Q: An arginine on one helix of the target, TnpA from Helicobacter pylori, meets both chains of this antibody Fv. What surrounds it?

Target sequence: MRKNHYPLRGYISTNRSKHNLKAHLILVCKYRKKLLQGDLNNFIKSVIDEIATQSHFIIIAMESDIDHLHLMVQYIPRMSISSIIAKIKQITTYRVWRDKRFIPLLQKHFWKEKLFGLMDFCLLYR

Starting design: VH: QVQLQQSGPRLVRPSQTLSLTCAISGDSVSAGLVAWSWIRQSPSRGLEWLGRTEYFDSWFNDYAVSVKSRITVNPDTSRNQFTLQLNSVTPEDTALYYCARFAYNTGALDIWGQGTLVTVSS VL: QSALTQPASVSGSPGQSITISCTGTSSDVGDLKDLSWYQQHPDKAPKVLLYEVSKRASGVSSRFSGSKSGNTASLTISGLQAEDQADYHCSSVDIDMKWVFGGGTKLTVL

Co-folded model of the target and the binder:
Amino acid sequence: MRKNHYPLRGYISTNRSKHNLKAHLILVCKYRKKLLQGDLNNFIKSVIDEIATQSHFIIIAMESDIDHLHLMVQYIPRMSISSIIAKIKQITTYRVWRDKRFIPLLQKHFWKEKLFGLMDFCLLYR
Amino acid sequence: QVQLQQSGPRLVRPSQTLSLTCAISGDSVSAGLVAWSWIRQSPSRGLEWLGRTEYFDSWFNDYAVSVKSRITVNPDTSRNQFTLQLNSVTPEDTALYYCARFAYNTGALDIWGQGTLVTVSS
Amino acid sequence: QSALTQPASVSGSPGQSITISCTGTSSDVGDLKDLSWYQQHPDKAPKVLLYEVSKRASGVSSRFSGSKSGNTASLTISGLQAEDQADYHCSSVDIDMKWVFGGGTKLTVL
């Protein structure tokens, strides 16, 4: 039996934790760019689902509104909300910049921030 | 042109704290889409990533599991640098320590400091 | 052991082509699509050669090329030169965005 197994909605299935912590996260596209549309929106949501599966938290609700992503997460006491936010920001930014479909869009919006070819996209927690 | 310049003591006694500094020129420690990392190298373990600090509207850190209980990586925006602190060192922490920049758009460590050989010995 | 395995040493003569392998031994390193290669001369810091398996970093000679098949990435150096004598490291990020390095390969130019 391994510690990294997928939780069911509500509690993680392999423990009896009575603490069912919930957090409401609002993640905003950098500079309020209107990027959460079409394929990029679907991709970001799919990556966040993967993160939840690997990291033992549950997504209760996930909705986007063009430049915002609204998450309600459910997690257990051994997790910190700041580590969940960090994973979401780090992994979504990495995955988006590593997917060739999105490079033209990202370069269009973030050209002037280039350092050694770097372009910036991230979801900022508020 | 981005350069990383390392500094810090080369001899540390067991149980003490190893502290190293990496000064950044040509880039900002708070720049987007990069992470500021520490790596060490020893004959027995080769290259070993230790941790990073990075800025996404606030500071976030991540560390290798093997050192997570003893390590801190801190940015310093006023001096444009970042530091490594490794507590409770043993002779097994003797290594050549590097700072490096991770770039999100390439997935690589594209800029490295010159290296600092740290010996942990009585 | 490392989740990335490299041969300890390889050798070749000037003008030949040589290949250095890097094999993922754990599911945590995935399919190596973001694998990078670093060259390290004695007493020098590593320098990035390749990223994303096969893309050359700025200023890197076209004699250096990369490929991947399954869980094995390969660095090929064609037209081997004396200055290619160095240590070569592969690296990848794991599923948690932690860095992993191979054990390194010492290349000797005969």

A: That is target R98, with each chain numbered sequentially rather than by an antibody scheme. Target Q90, T93, Y94 and W97 share its helical surface. All structures and binding outcomes here are computed, and none has been measured.

Q: What does heavy-chain D57Q do?

A: D57, in CDR-H2, has no steady target contact at the start. The variant is predicted to bind far more weakly. It has no reliable pose, and the contacts do not explain why.

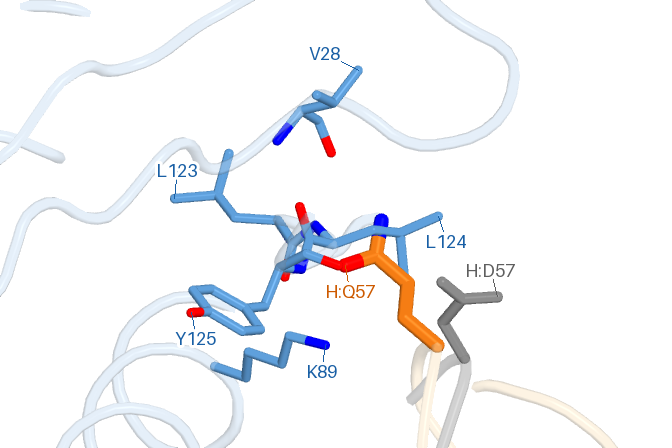
Heavy-chain D57Q is overlaid on the earlier pose, with the old side chain gray, the new one orange, and target residues including K89 and L123 blue. Here and below, any dashes link polar atoms that lie close in one sampled model; the text follows the consensus of the predictions, so the two can differ.

Q: And light-chain D34V?

A: This CDR-L1 aspartate hydrogen-bonds to target Y94 and forms a salt bridge with R98. The predicted loss is large, with no dependable placement. Valine can make neither interaction, which probably accounts for it.

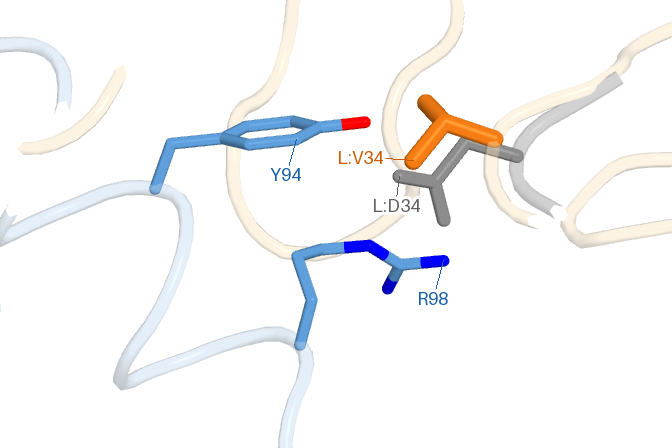
Light-chain D34V is overlaid on the earlier pose beside target Y94 and R98.

Q: What about heavy-chain F56H + light-chain D96A?

A: F56, in CDR-H2, rests against target K89 and T93, while D96, in CDR-L3, pairs with target K87. Predicted binding is about the same, so the start remains the working design. Histidine meets target F116, and alanine grazes Q54. The salt bridge may be dispensable, though the substitutions could offset each other.

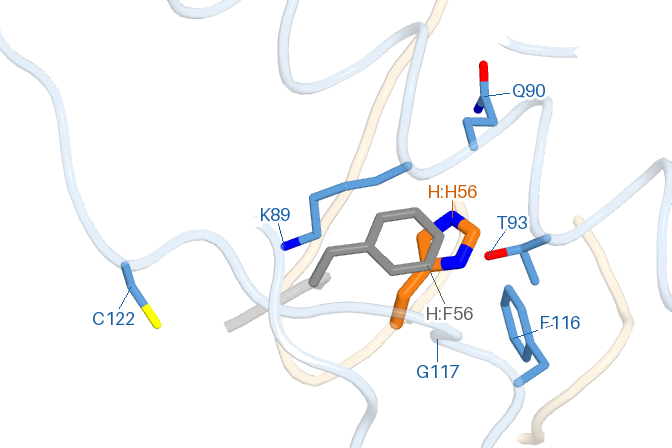
Heavy-chain F56H is shown with target K89, T93 and F116.

Q: How does heavy-chain T106V fare?

A: T106, in CDR-H3, makes a backbone hydrogen bond to target R98. Predicted binding is weaker, and the pose is uncertain. Valine retains the backbone groups, so the threonine hydroxyl may help shape the loop.

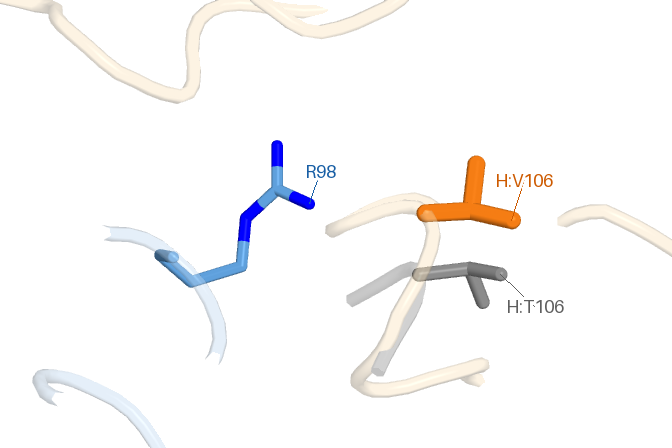
Heavy-chain T106V appears beside target R98.

Q: And heavy-chain L33F + T106E?

A: L33, in CDR-H1, lies against target W97, and T106 has its backbone bond to R98. The pair is predicted to bind much worse. No convincing pose emerges, and either the added bulk or the loss of threonine could be responsible.

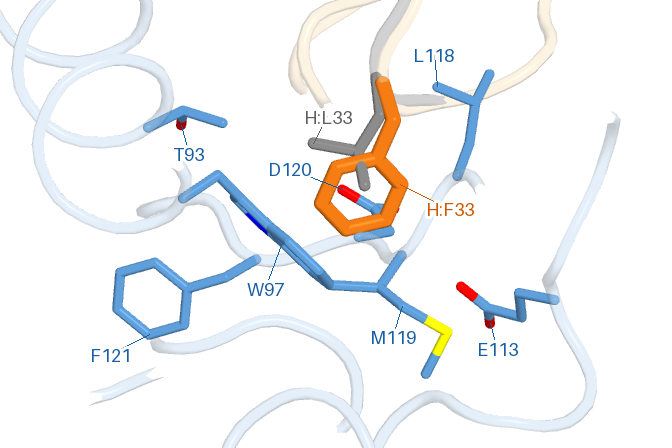
Heavy-chain L33F is overlaid on the earlier pose near target T93, W97 and L118.

Q: What happens with heavy-chain G107W?

A: This CDR-H3 glycine only brushes target Y94 and R98. There is a large predicted loss and no settled pose. The loop may need glycine's small size or backbone freedom.

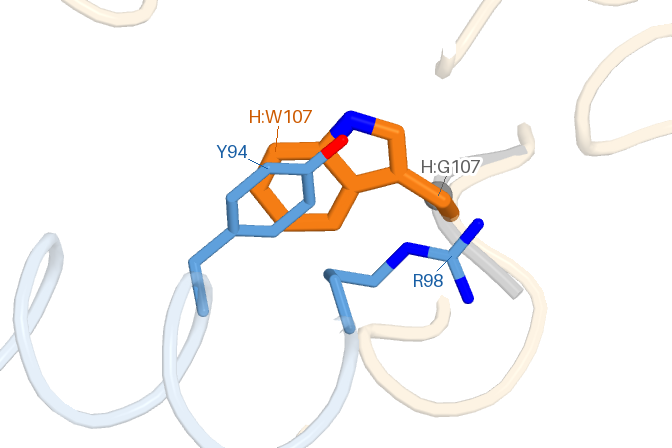
Heavy-chain G107W is superimposed on the earlier pose with target Y94 and R98.

Q: And heavy-chain V34P?

A: V34, in CDR-H1, makes no consistent target contact. Predicted binding is far weaker, with the placement unresolved. No lost contact explains this, but proline may distort the loop.

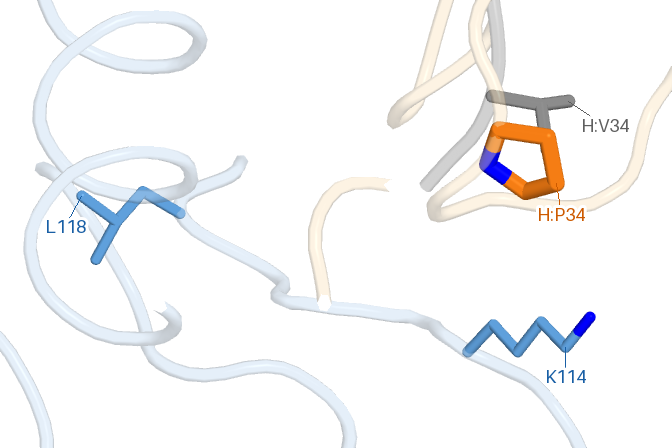
Heavy-chain V34P is drawn with target K114 and L118.

Q: What does light-chain M97I do?

A: M97, in CDR-L3, sits against target Q90, I91 and Y94. The variant is predicted to bind more tightly and becomes the working design. The pose shifts, and isoleucine keeps I91 and Y94 while leaving Q90. A stiffer, branched side chain may suit that hydrophobic patch.

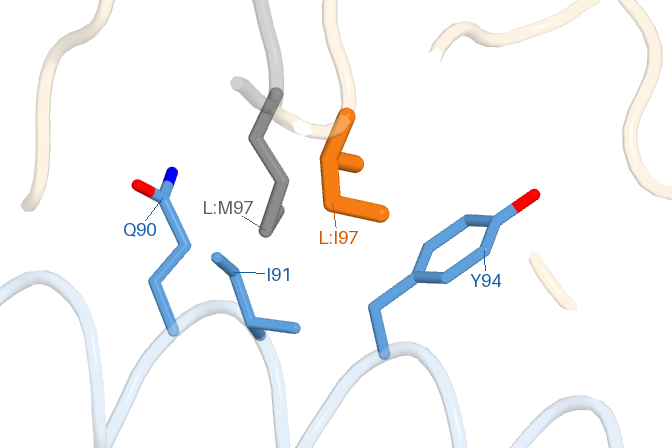
Light-chain M97I appears with target Q90, I91 and Y94.

Q: From there, what about heavy-chain Y104N + light-chain K33D?

A: Y104, in CDR-H3, contacts target Y94 and makes a backbone hydrogen bond to R98. K33, in CDR-L1, sits near the similarly charged target R95. The variant is predicted to bind far worse and lacks a trustworthy pose. Losing the aromatic ring may outweigh any relief of repulsion, but the effects are not separated.

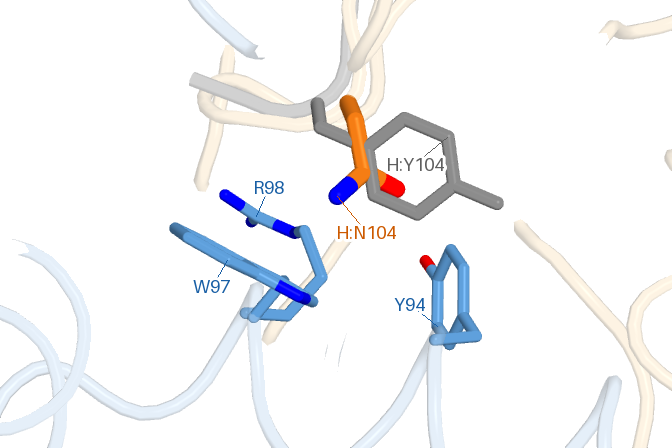
Heavy-chain Y104N is overlaid on the earlier pose with target Y94, W97 and R98.

Q: And heavy-chain L33G + F56L?

A: L33 touches target W97, and F56 now touches T93. The pair brings a predicted gain and is carried forward. Glycine skims target F116 and L118, and leucine lies against K89 and Q90. Heavy-chain F60 also reaches Q90, while heavy-chain D57 loses a contact with target K30. Smaller side chains may let these loops settle better, though neither substitution can be credited alone.

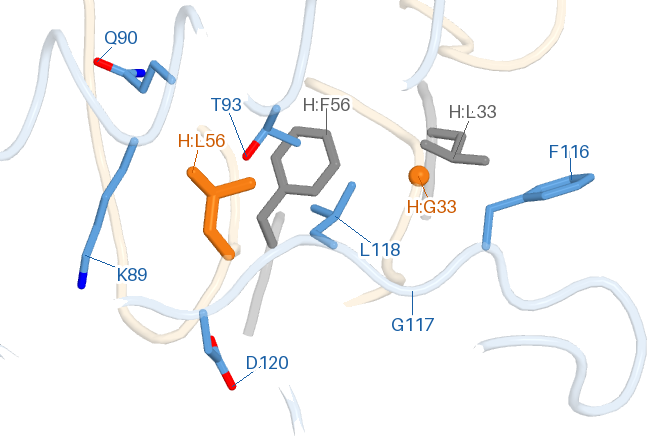
Heavy-chain L33G + F56L is shown with target K89, Q90, F116 and L118.

Q: How about heavy-chain F60L + light-chain D96T?

A: F60, in CDR-H2, covers target A86, K89 and Q90, and D96 still pairs with K87. Predicted binding is stronger, making this the working design. Leucine keeps the same partners, while threonine gives up the salt bridge and grazes target Q54 and I91. Heavy-chain L56 gains target T93, and light-chain K33 leaves target R95 and hydrogen-bonds to the R98 backbone. These adjustments may explain the joint effect.

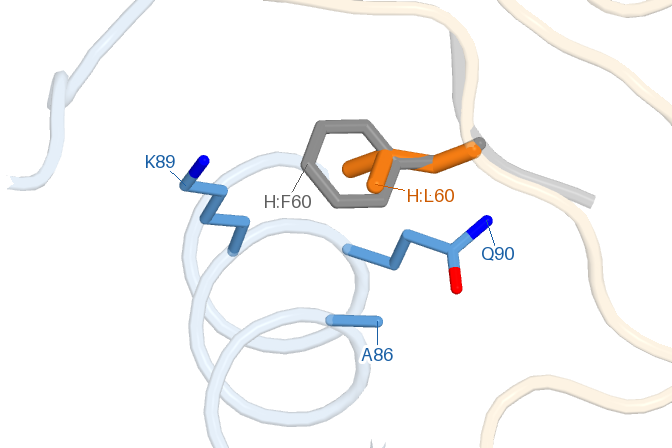
Heavy-chain F60L appears with target A86, K89 and Q90.

Q: And heavy-chain F102I + light-chain D34F?

A: F102, in CDR-H3, leans on target Y94, and D34 engages Y94 and R98. The predicted loss is large, leaving no reliable pose. Given light-chain D34V, removing the aspartate is a plausible cause.

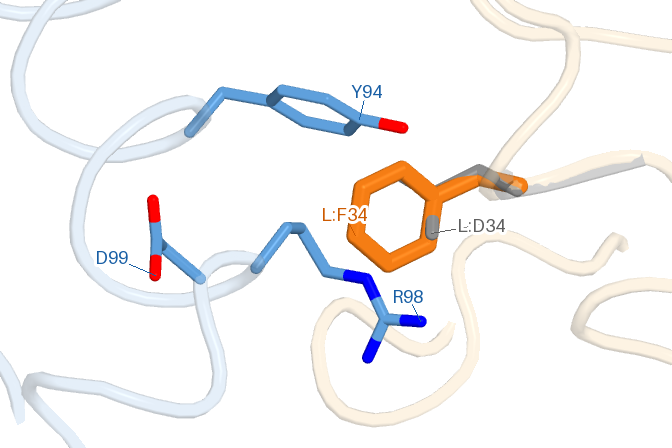
Light-chain D34F is superimposed on the earlier pose near target Y94, R98 and D99.

Q: What does heavy-chain G107D do?

A: The glycine now just brushes target R98. This variant is predicted to bind much more weakly. Aspartate hydrogen-bonds to target Y94 and forms a salt bridge with R98, but heavy-chain N105 and light-chain K33 lose their hydrogen bonds to R98, and heavy-chain D57 leaves target D120. As with tryptophan, a side chain here seems to disturb its surroundings.

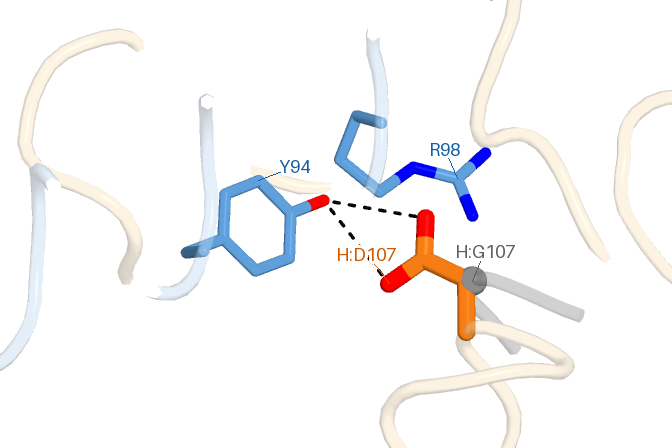
Heavy-chain G107D is drawn beside target Y94 and R98.

Q: And heavy-chain L60K + G107W?

A: L60 rests on target A86, K89 and Q90, with G107 at the edge of R98. Predicted binding is far weaker, and the pose is undetermined. G107W alone was already unfavorable, so any repulsion between lysine and target K89 remains conjecture.

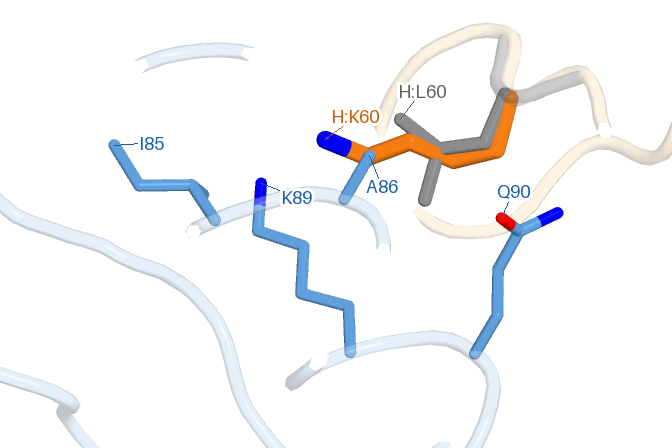
Heavy-chain L60K is overlaid on the earlier pose with target A86, K89 and Q90.

Q: What about light-chain E52Q?

A: E52, in CDR-L2, lies against target R98 and forms salt bridges with it and K100. The variant is predicted to bind worse. Glutamine still touches R98, but the bridges go, as does light-chain K33's hydrogen bond. Heavy-chain N61 gains a backbone bond to target Q90. Since glutamine is similar in shape, charge is probably what matters.

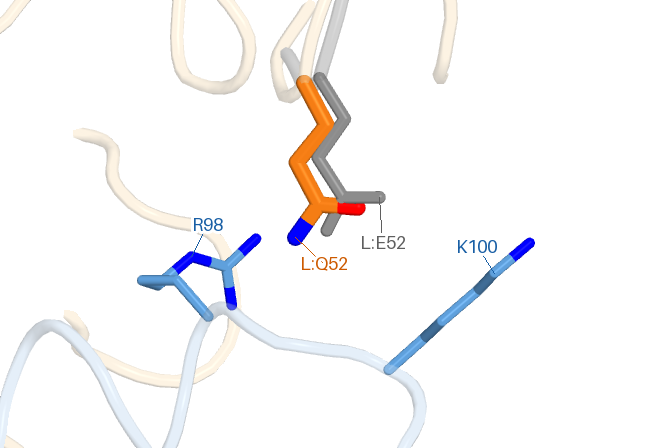
Light-chain E52Q is shown with target R98 and K100.

Q: How does heavy-chain F102N + light-chain I97T fare?

A: F102 contacts target Y94, and I97 contacts I91 and Y94. Predicted binding is essentially unchanged, and the working design stays. Asparagine has no steady partner, while threonine keeps isoleucine's. Heavy-chain E54 and N61 gain contacts with target Q90, and heavy-chain Y104 trades target T93 for W97, which may compensate.

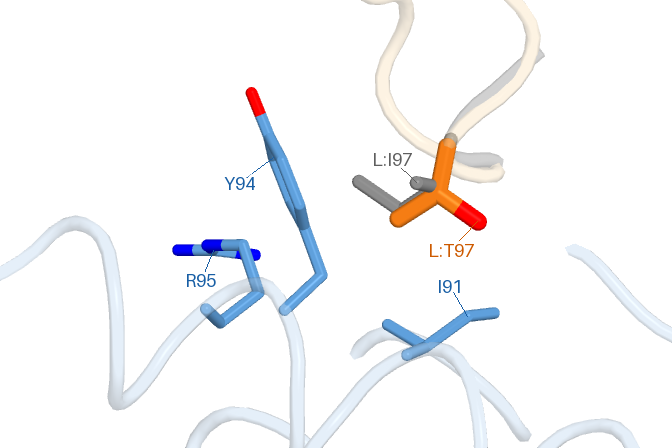
Light-chain I97T appears with target I91, Y94 and R95.

Q: And heavy-chain L56E + Y104K?

A: L56 touches target K89, Q90, T93 and F116. Y104 meets target T93, Y94 and F116 and has its backbone bond to R98. The result is a large predicted loss. Glutamate hydrogen-bonds to target T93 and the L118 backbone, but lysine only skims the helix. Heavy-chain D57 also switches its salt bridge from target K89 to K30. Lost hydrophobic packing at either position is a likely cause.

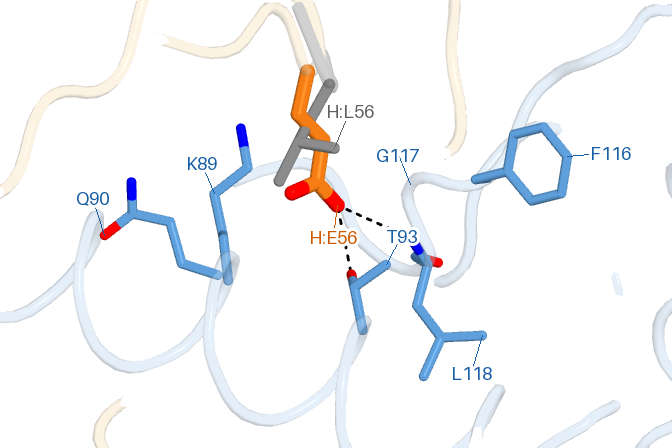
Heavy-chain L56E is drawn with target K89, T93, G117 and L118.

Q: Which design comes out best overall?

A: The one carrying heavy-chain L33G + F56L + F60L and light-chain D96T + M97I, which is predicted to bind far more tightly than the start, with a confidently modelled interface.

Final design: VH: QVQLQQSGPRLVRPSQTLSLTCAISGDSVSAGGVAWSWIRQSPSRGLEWLGRTEYLDSWLNDYAVSVKSRITVNPDTSRNQFTLQLNSVTPEDTALYYCARFAYNTGALDIWGQGTLVTVSS VL: QSALTQPASVSGSPGQSITISCTGTSSDVGDLKDLSWYQQHPDKAPKVLLYEVSKRASGVSSRFSGSKSGNTASLTISGLQAEDQADYHCSSVDITIKWVFGGGTKLTVL

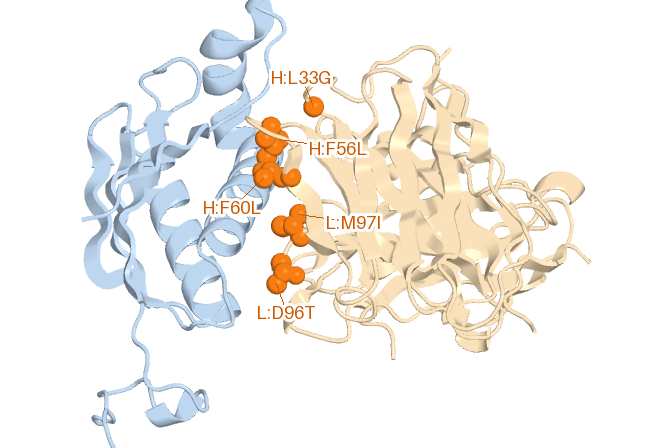
The whole final complex shows the target in pale blue and the binder in pale orange, with side chains that differ from the start as orange spheres.

Q: So what does this target want from a binder?

A: The predictions favor acidic side chains at light-chain 34 and 52 around target R98, together with backbone hydrogen bonds from heavy-chain 104 to 106. Around target Y94 they favor heavy-chain Y104 and a branched residue such as isoleucine at light-chain 97, while heavy-chain F102 appears more replaceable. Along target A86 to T93 they favor leucines at heavy-chain 56 and 60, although each arrives with a partner substitution. The salt bridge to target K87 seems optional.

They disfavor replacing heavy-chain G107 or T106, and variants that put charges at the hydrophobic packing positions. Heavy-chain D57Q and V34P also warn that a residue with no steady target contact is not necessarily free to change.